# Reading the interface between a minibinder and a cyclase

The target is a cyclase from Actinomycetota, and the sequence shown may be just one domain of the protein. Its binding site combines strands, loops and a helical flank, with positively charged side chains set among nonpolar ones.

Target sequence: MHGSATVQMDAPAGTVWSLITDVTQIGRFSPETFEAEWLDDATEPVDGVRFRGHVKRNEKGPIYWTTYTVTECEPSAVFAFAVRSRPFGLPIMPRNNVQLTWRYTLAPGTGGGATVTESFQLDDIPAMRLYWRLLGWLRGPRMRRDMVRTLTAIKAVVES

The starting minibinder has 63 residues: MTVFERLAAEFRKNDFTEKQVREYLKAFGEPIIDDPDEIDVGQVLEFINPDTGNIVRFTIEAV

In silico complex, binder last:
Amino acid sequence: MHGSATVQMDAPAGTVWSLITDVTQIGRFSPETFEAEWLDDATEPVDGVRFRGHVKRNEKGPIYWTTYTVTECEPSAVFAFAVRSRPFGLPIMPRNNVQLTWRYTLAPGTGGGATVTESFQLDDIPAMRLYWRLLGWLRGPRMRRDMVRTLTAIKAVVES
Amino acid sequence: MTVFERLAAEFRKNDFTEKQVREYLKAFGEPIIDDPDEIDVGQVLEFINPDTGNIVRFTIEAV
Repeated sequence: MHGSATVQMDAPAGTVWSLITDVTQIGRFSPETFEAEWLDDATEPVDGVRFRGHVKRNEKGPIYWTTYTVTECEPSAVFAFAVRSRPFGLPIMPRNNVQLTWRYTLAPGTGGGATVTESFQLDDIPAMRLYWRLLGWLRGPRMRRDMVRTLTAIKAVVES
Repeated sequence: MTVFERLAAEFRKNDFTEKQVREYLKAFGEPIIDDPDEIDVGQVLEFINPDTGNIVRFTIEAV
């Protein structure tokens, strides 16, 4: 399963990229992640480094840390990271963790601005195909709305 | 004992009312249904009692 959203921002791609790759600033624009930090003594976005985000999914919780791995990093152009999980450790899940990848791509826009796209890709495995067939109608519109909300918040920060 | 029953017991130990227990278990279930790939075995989940500030720390164990 995959989806994307695109927003035009009146800020250079490098400025936007610097905001979204500084994980300590994630709370300024993320609807669910209110703080984050680099792991393993990493200090900058490089392929293969890890960071953790402190997540609150709704008003009542749960509150938890999620670990992400940077999968793609091209200054002013791309920032991507993946989360792997094995929900509840269920034996019917694939031995490889299910992977969800988030990707930001940035291109020059008009007037010195930037065109910013946020996209997601969920690994295509039989169990997840069944889940999305049954519940995808519920989750699909929420995922797009959340991406637009995130991009709009980023836009507000960089244009301030 | 199910994950939900274990979590309910922890809520009750931390002064959640029965109404709060039901509401917080529902809220716990939503991320599992919506994003089954984000919550791992071994993660520590926290919930805060809105009246007392008591914190429930709960870890999901392998089935």

The binder meets the site with its second helix, its first strand and the acidic loop between them. The helix touches target K60 and F88, the loop pairs with target R57 and R139, and the strand runs along target G61 to Y64. Every structure described here, and every gain, loss or lack of change in binding, is computed rather than measured.

Each design is made from the best sequence so far, called the parent sequence, and is compared with it. Substitutions always refer to the binder.

## 1. E23W and F47Q

Judged against the parent sequence, E23W with F47Q confers greatly diminished predicted binding. In the parent, binder E23 in the second helix rests against target K60, while binder F47 in the first strand covers target G61 and P62.

Tryptophan removes a negative charge beside a lysine, and glutamine replaces a flat, nonpolar ring with a polar amide. Either could be costly, but the variant cannot be placed reliably on the target, so its new contacts are unknown.

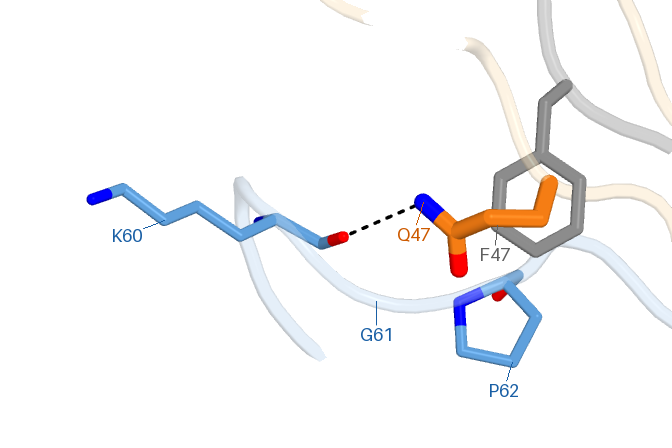
F47Q is shown with target K60, G61 and P62, with the old side chain in gray, the new one in orange and target residues in blue. Only one of the repeated predictions is pictured each time, with dashes for its possible hydrogen bonds; the text counts only contacts that most of the models share.

## 2. P36F and V44S

For P36F with V44S, the computed verdict is destabilizing for binding. Both original loop residues make only glancing contact: binder P36 with target S85, M128 and R139, and binder V44 with target I63 and Y64.

These light contacts do not explain the loss, and the variant has no dependable bound model. Replacing a rigid proline or a nonpolar valine may disturb the binder's own shape.

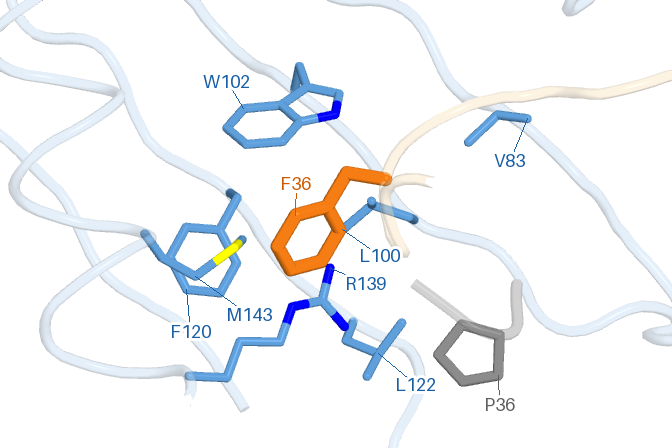
P36F is laid onto the parent's pose, with target residues including V83, L100, W102 and R139.

## 3. I32Q and F47I

The variant carrying I32Q and F47I is modelled as a severely compromised binder. In the parent, binder I32 in the second helix lies against target F88, a nonpolar pairing that glutamine would suit less well.

Isoleucine keeps binder position 47 hydrophobic, but its branched shape may not cover target G61 and P62 as a ring does. No convincing bound arrangement emerges, and the two effects cannot be separated.

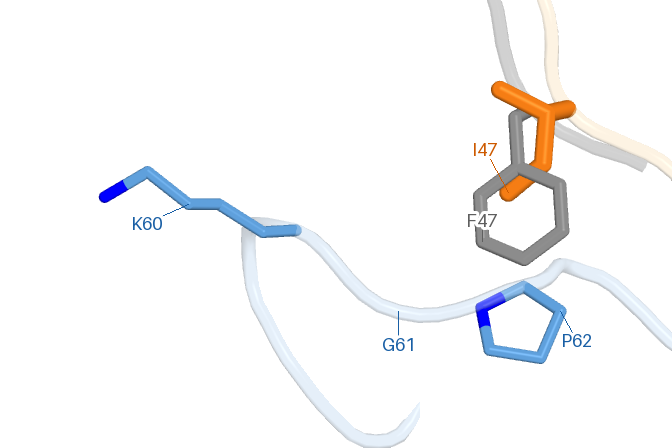
F47I is shown with target K60, G61 and P62.

## 4. E23Y

With E23Y in place, predicted binding falls sharply. The tyrosine's contacts cannot be read, because the binder's placement becomes uncertain.

This single substitution shows that binder position 23 matters on its own. Both tyrosine and the earlier tryptophan put a bulky, uncharged ring where glutamate meets target K60, which suggests that the lysine prefers a flexible, acidic partner.

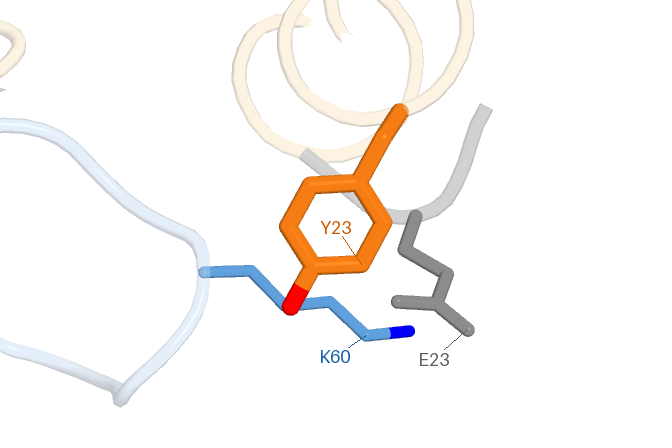
E23Y is shown beside target K60.

## 5. E38A

In terms of predicted binding, E38A makes the binder superior to the parent sequence. In the parent's loop, E38 forms a salt bridge with target R57, a hydrogen bond to target Y64 and a backbone hydrogen bond to target S85. The alanine holds no persistent contact, although neighboring binder I39 now reaches target F88.

The lost bonds alone would suggest the opposite result. Perhaps they do not repay the cost of stripping water from a glutamate in an already acidic loop, or perhaps alanine lets the loop settle better. E38A is carried forward.

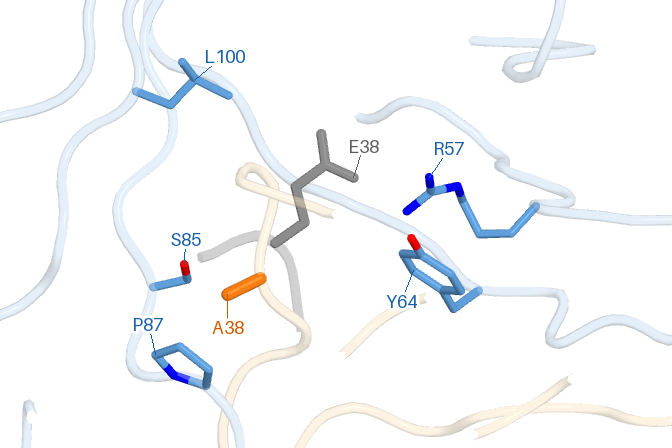
E38A is shown with target R57, Y64, S85, P87 and L100.

## 6. F47V and I60K

Against the new parent sequence, F47V with I60K confers much weaker predicted binding. Valine shrinks the side chain covering target G61 and P62, while lysine puts a charge where the binder's loop residue I60 touches target F88.

There is no trustworthy complex to inspect. All three replacements of binder F47 accompany large losses, which points to a need for the ring, although each comes with a second substitution.

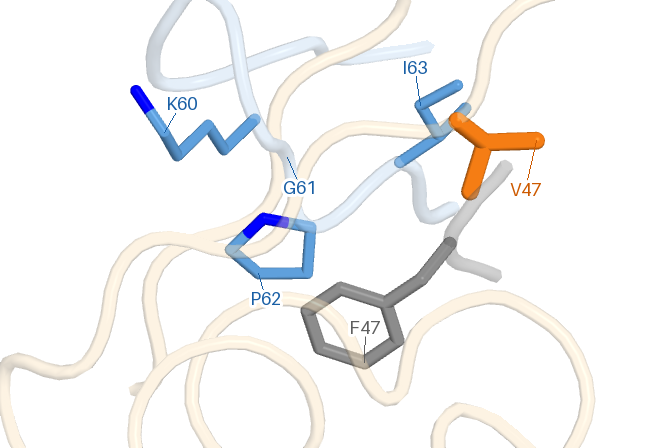
F47V is laid onto the parent's pose, with target K60, G61, P62 and I63.

## 7. P31E and D37A

The computed verdict on P31E with D37A is stabilizing for binding. In the binder's second helix, E31 keeps the proline's packing against target R57 and P62. It adds a salt bridge to target R57, packing against target Y64, and hydrogen bonds to target N58 and Y64. In the loop, binder D37 lies against target L100, whereas A37 makes a backbone hydrogen bond to target S85.

Elsewhere, binder E23 gains a salt bridge with target K60, binder P36 meets target M128, and binder V41 pairs its backbone with that of target R86. Binder A27 and I33 lose backbone hydrogen bonds to target N58 and R139, respectively.

Plausibly, glutamate gives the arginine a well-placed partner while alanine removes a charge from a nonpolar neighborhood. Neither is tested alone, and both are carried forward.

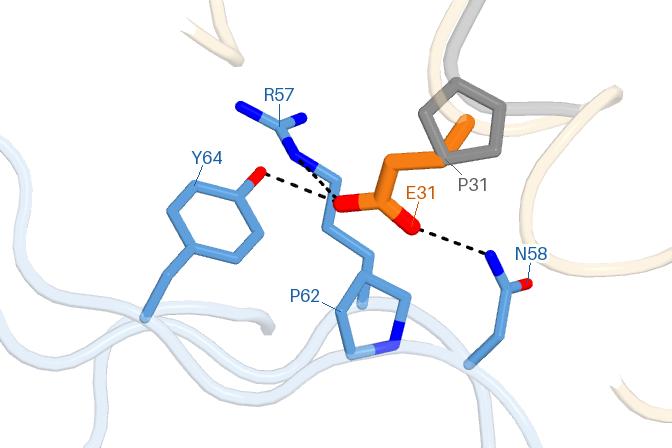
P31E is shown with target R57, N58, P62 and Y64.

## 8. I60V

Variant I60V is modelled as a binder roughly equivalent to the parent sequence. Valine, one carbon smaller, no longer stays in touch with target F88, and the backbone bond between binder V41 and target R86 also disappears. Neither contact seems essential here. The parent sequence is retained.

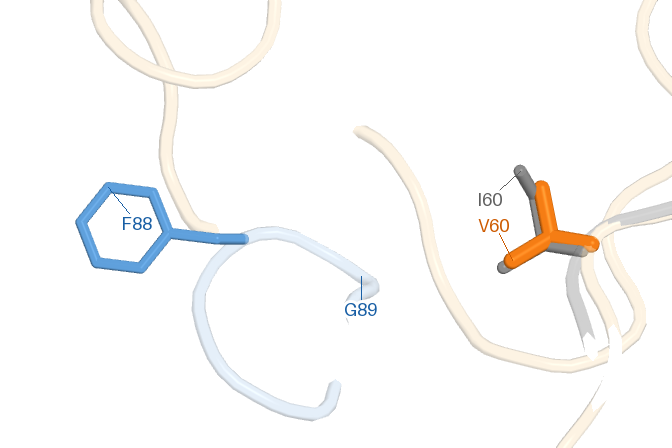
I60V is shown with target F88 and G89.

## 9. D34Q and A37L

With D34Q and A37L in place, predicted binding stays about level. At the end of the second helix, binder Q34 keeps the backbone hydrogen bond to target R139 but trades a salt bridge with target R142 for a hydrogen bond and packing. Binder L37 retains the bond to target S85 and extends to target P87, V98 and L100.

Nearby, binder I33 and P36 find new partners, but P36 leaves target M128, and binder D40 and V41 lose hydrogen bonds to target R86. There appears to be room for leucine, though gains and losses may cancel. Neither substitution is kept.

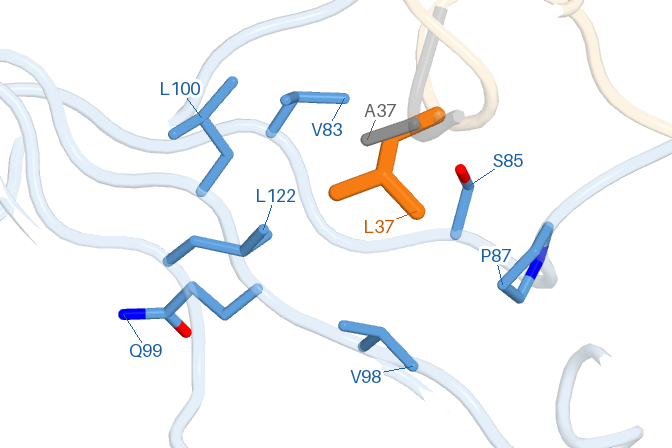
A37L is shown with target residues including S85, P87, V98 and L100.

## 10. F28L and A37S

F28L with A37S is expected to leave binding on par with the parent sequence. Binder position 28, in the second helix, switches from target F88 to target P62, exchanging one nonpolar contact for another. Binder S37 makes the same bond to target S85 as alanine, consistent with an interaction that uses the backbone.

Binder D35 also gains a salt bridge with target R139, without a net benefit. The parent sequence stands.

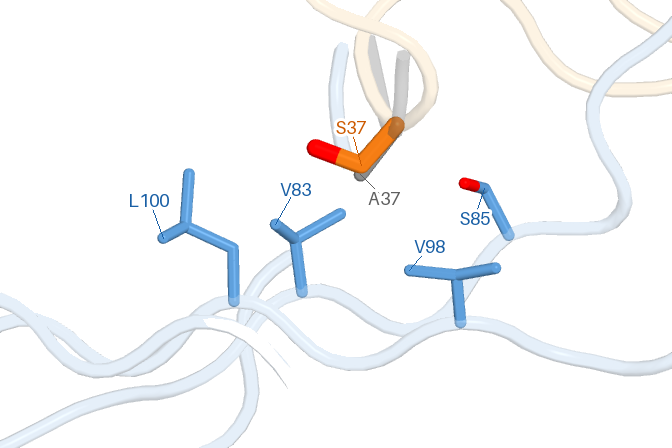
A37S is shown with target V83, S85, V98 and L100.

## 11. I60N

Judged against the parent sequence, I60N confers essentially no change in predicted binding. Asparagine only grazes target F88, where isoleucine sits against the ring, and binder P36 loses contact with target M128.

Binder position 60 thus accepts both a smaller and a neutral polar side chain, suggesting that its packing contributes little. I60N is not kept.

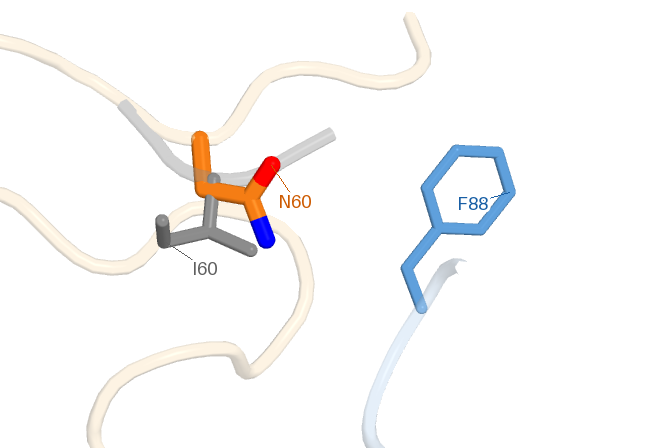
I60N is shown beside target F88.

## 12. P36Y

For P36Y, the computed verdict is neutral for binding. The parent's proline contacts target M93, M128 and Y131, while tyrosine contacts target S85, F88 and M128. Binder D35 gains a hydrogen bond to target Y64, but binder E31 and V41 lose theirs to target N58 and R86.

An aromatic ring can therefore fit here, so bulk alone is an unlikely explanation for design 2, which has a different parent and also carries V44S. Proline stays.

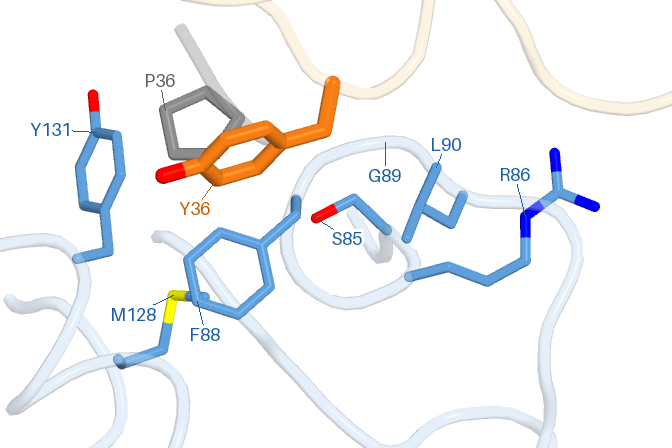
P36Y is shown with target residues including S85, F88, M128 and Y131.

## 13. F28L

Variant F28L is predicted to bind about as well as the parent sequence. As in design 10, leucine touches target P62 where phenylalanine touches target F88. Either hydrophobic residue seems adequate, and the matching outcomes imply that A37S has little effect in that earlier pair. The parent sequence is unchanged.

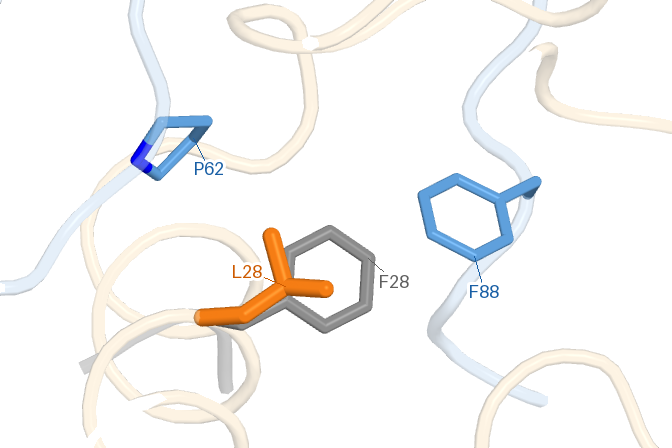
F28L is shown with target P62 and F88.

## 14. D35N and P36L

With D35N and P36L in place, modelled binding holds roughly steady. In the loop, binder N35 still lies along target R57, giving up the salt bridge and gaining a hydrogen bond to target Y64. Binder L36 keeps contact with target Y131 and exchanges target M93 and M128 for P87.

Binder F28 and I39 both leave target F88, and binder V41 loses its backbone bond to target R86. A level result could reflect two harmless substitutions or two that offset each other. The pair is not adopted.

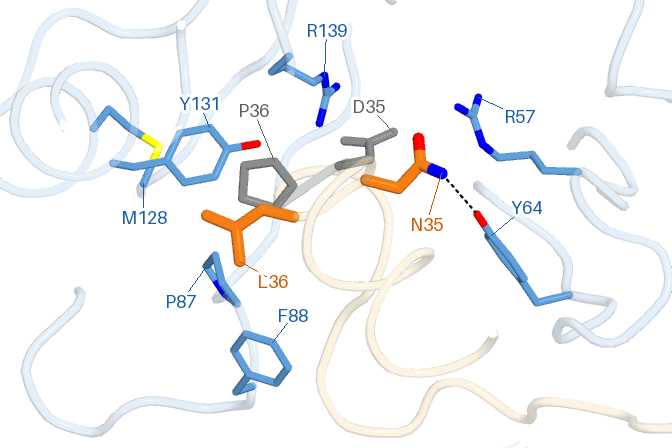
P36L and D35N are shown with target residues including R57, Y64, P87 and Y131.

## 15. D35N and V63A

In terms of predicted binding, D35N with V63A makes the binder far superior to the parent sequence. Binder N35 stays against target R57, with a hydrogen bond replacing the salt bridge. At the binder's C-terminus, V63 only brushes target R95, whereas A63 settles against the nonpolar target residues P91 and I92.

Target F88 also changes partners. It leaves binder V3 and F28, meets binder I33 and P36, and forms a backbone-to-backbone hydrogen bond with the latter. Binder E31 loses its hydrogen bond to target N58.

A neutral amide may be easier to bury, and a smaller terminal residue may fit the target loop more closely. Design 14 does not isolate either effect, because it also replaces binder P36. Both substitutions are carried forward.

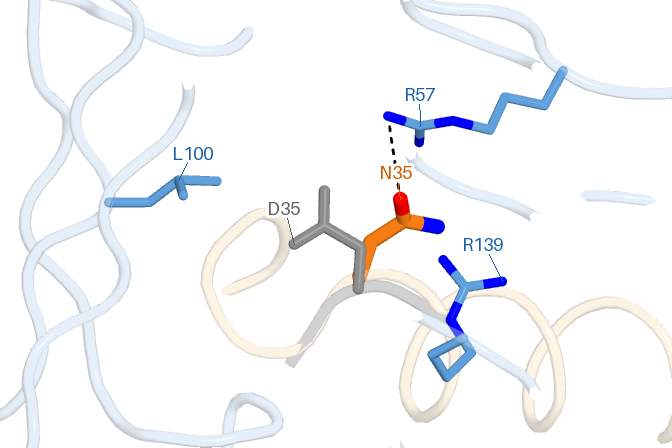
D35N is shown with target R57, L100 and R139.

## 16. Y24F and D34K

Judged against this parent sequence, Y24F with D34K confers greatly diminished predicted binding. In the second helix, binder F24 rests on target K60 just as tyrosine does. Binder K34 keeps the backbone bond and packing with target R139, but loses the salt bridge and brings a positive charge close to target R142.

Target F88 loses its contacts with binder I33 and P36 and meets binder I39 and I60 instead. Charge reversal beside the arginines is the likelier cause of the loss, though removing the tyrosine hydroxyl may contribute. Neither substitution is kept.

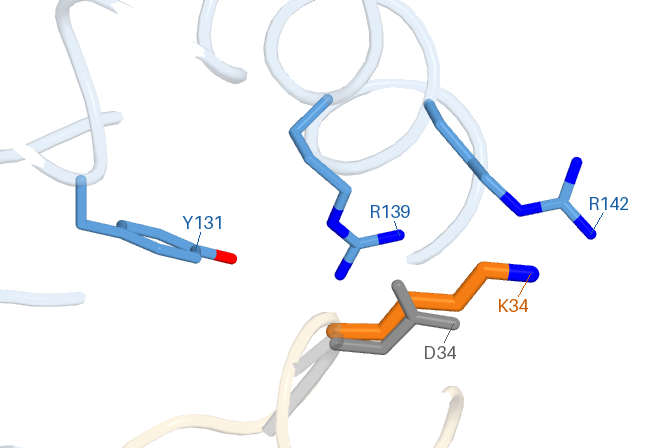
D34K is shown with target Y131, R139 and R142.

## The resulting binder

Design 15 is the best overall, carrying P31E, D35N, D37A, E38A and V63A. Its predicted binding is far better than that of the starting binder, and its interface is modelled with confidence.

Final sequence: MTVFERLAAEFRKNDFTEKQVREYLKAFGEEIIDNPAAIDVGQVLEFINPDTGNIVRFTIEAA

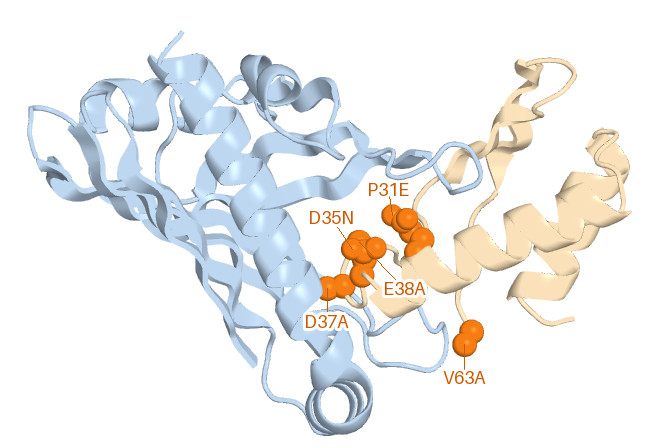
The whole final complex is shown with the target in pale blue, the binder in pale orange and the side chains that differ from the start as orange spheres.

## What this target wants from a binder

The predictions favor acidic side chains on the binder's second helix: E23 for target K60, E31 for target R57, and D34 near target R139 and R142. In the following loop, they favor the small, neutral combination of N35, A37 and A38, while binder D40 remains paired with target R86. Even at a site rich in arginine, the placement of negative charge appears to matter more than its amount.

Nonpolar contacts carry much of the remaining modelled interface. Binder I32, I33 and P36 gather around target F88, and the small binder A63 meets target P91 and I92. Along the strand, binder L45, F47 and I48 cover target G61 to Y64, with binder E46 pairing backbones with target I63.

Binder positions 28, 36, 37 and 60 tolerate some variety. The predictions argue against an aromatic residue at binder position 23 or glutamate at 38 and, on the evidence of paired substitutions only, against a positive charge at 34 or the loss of the ring at 47.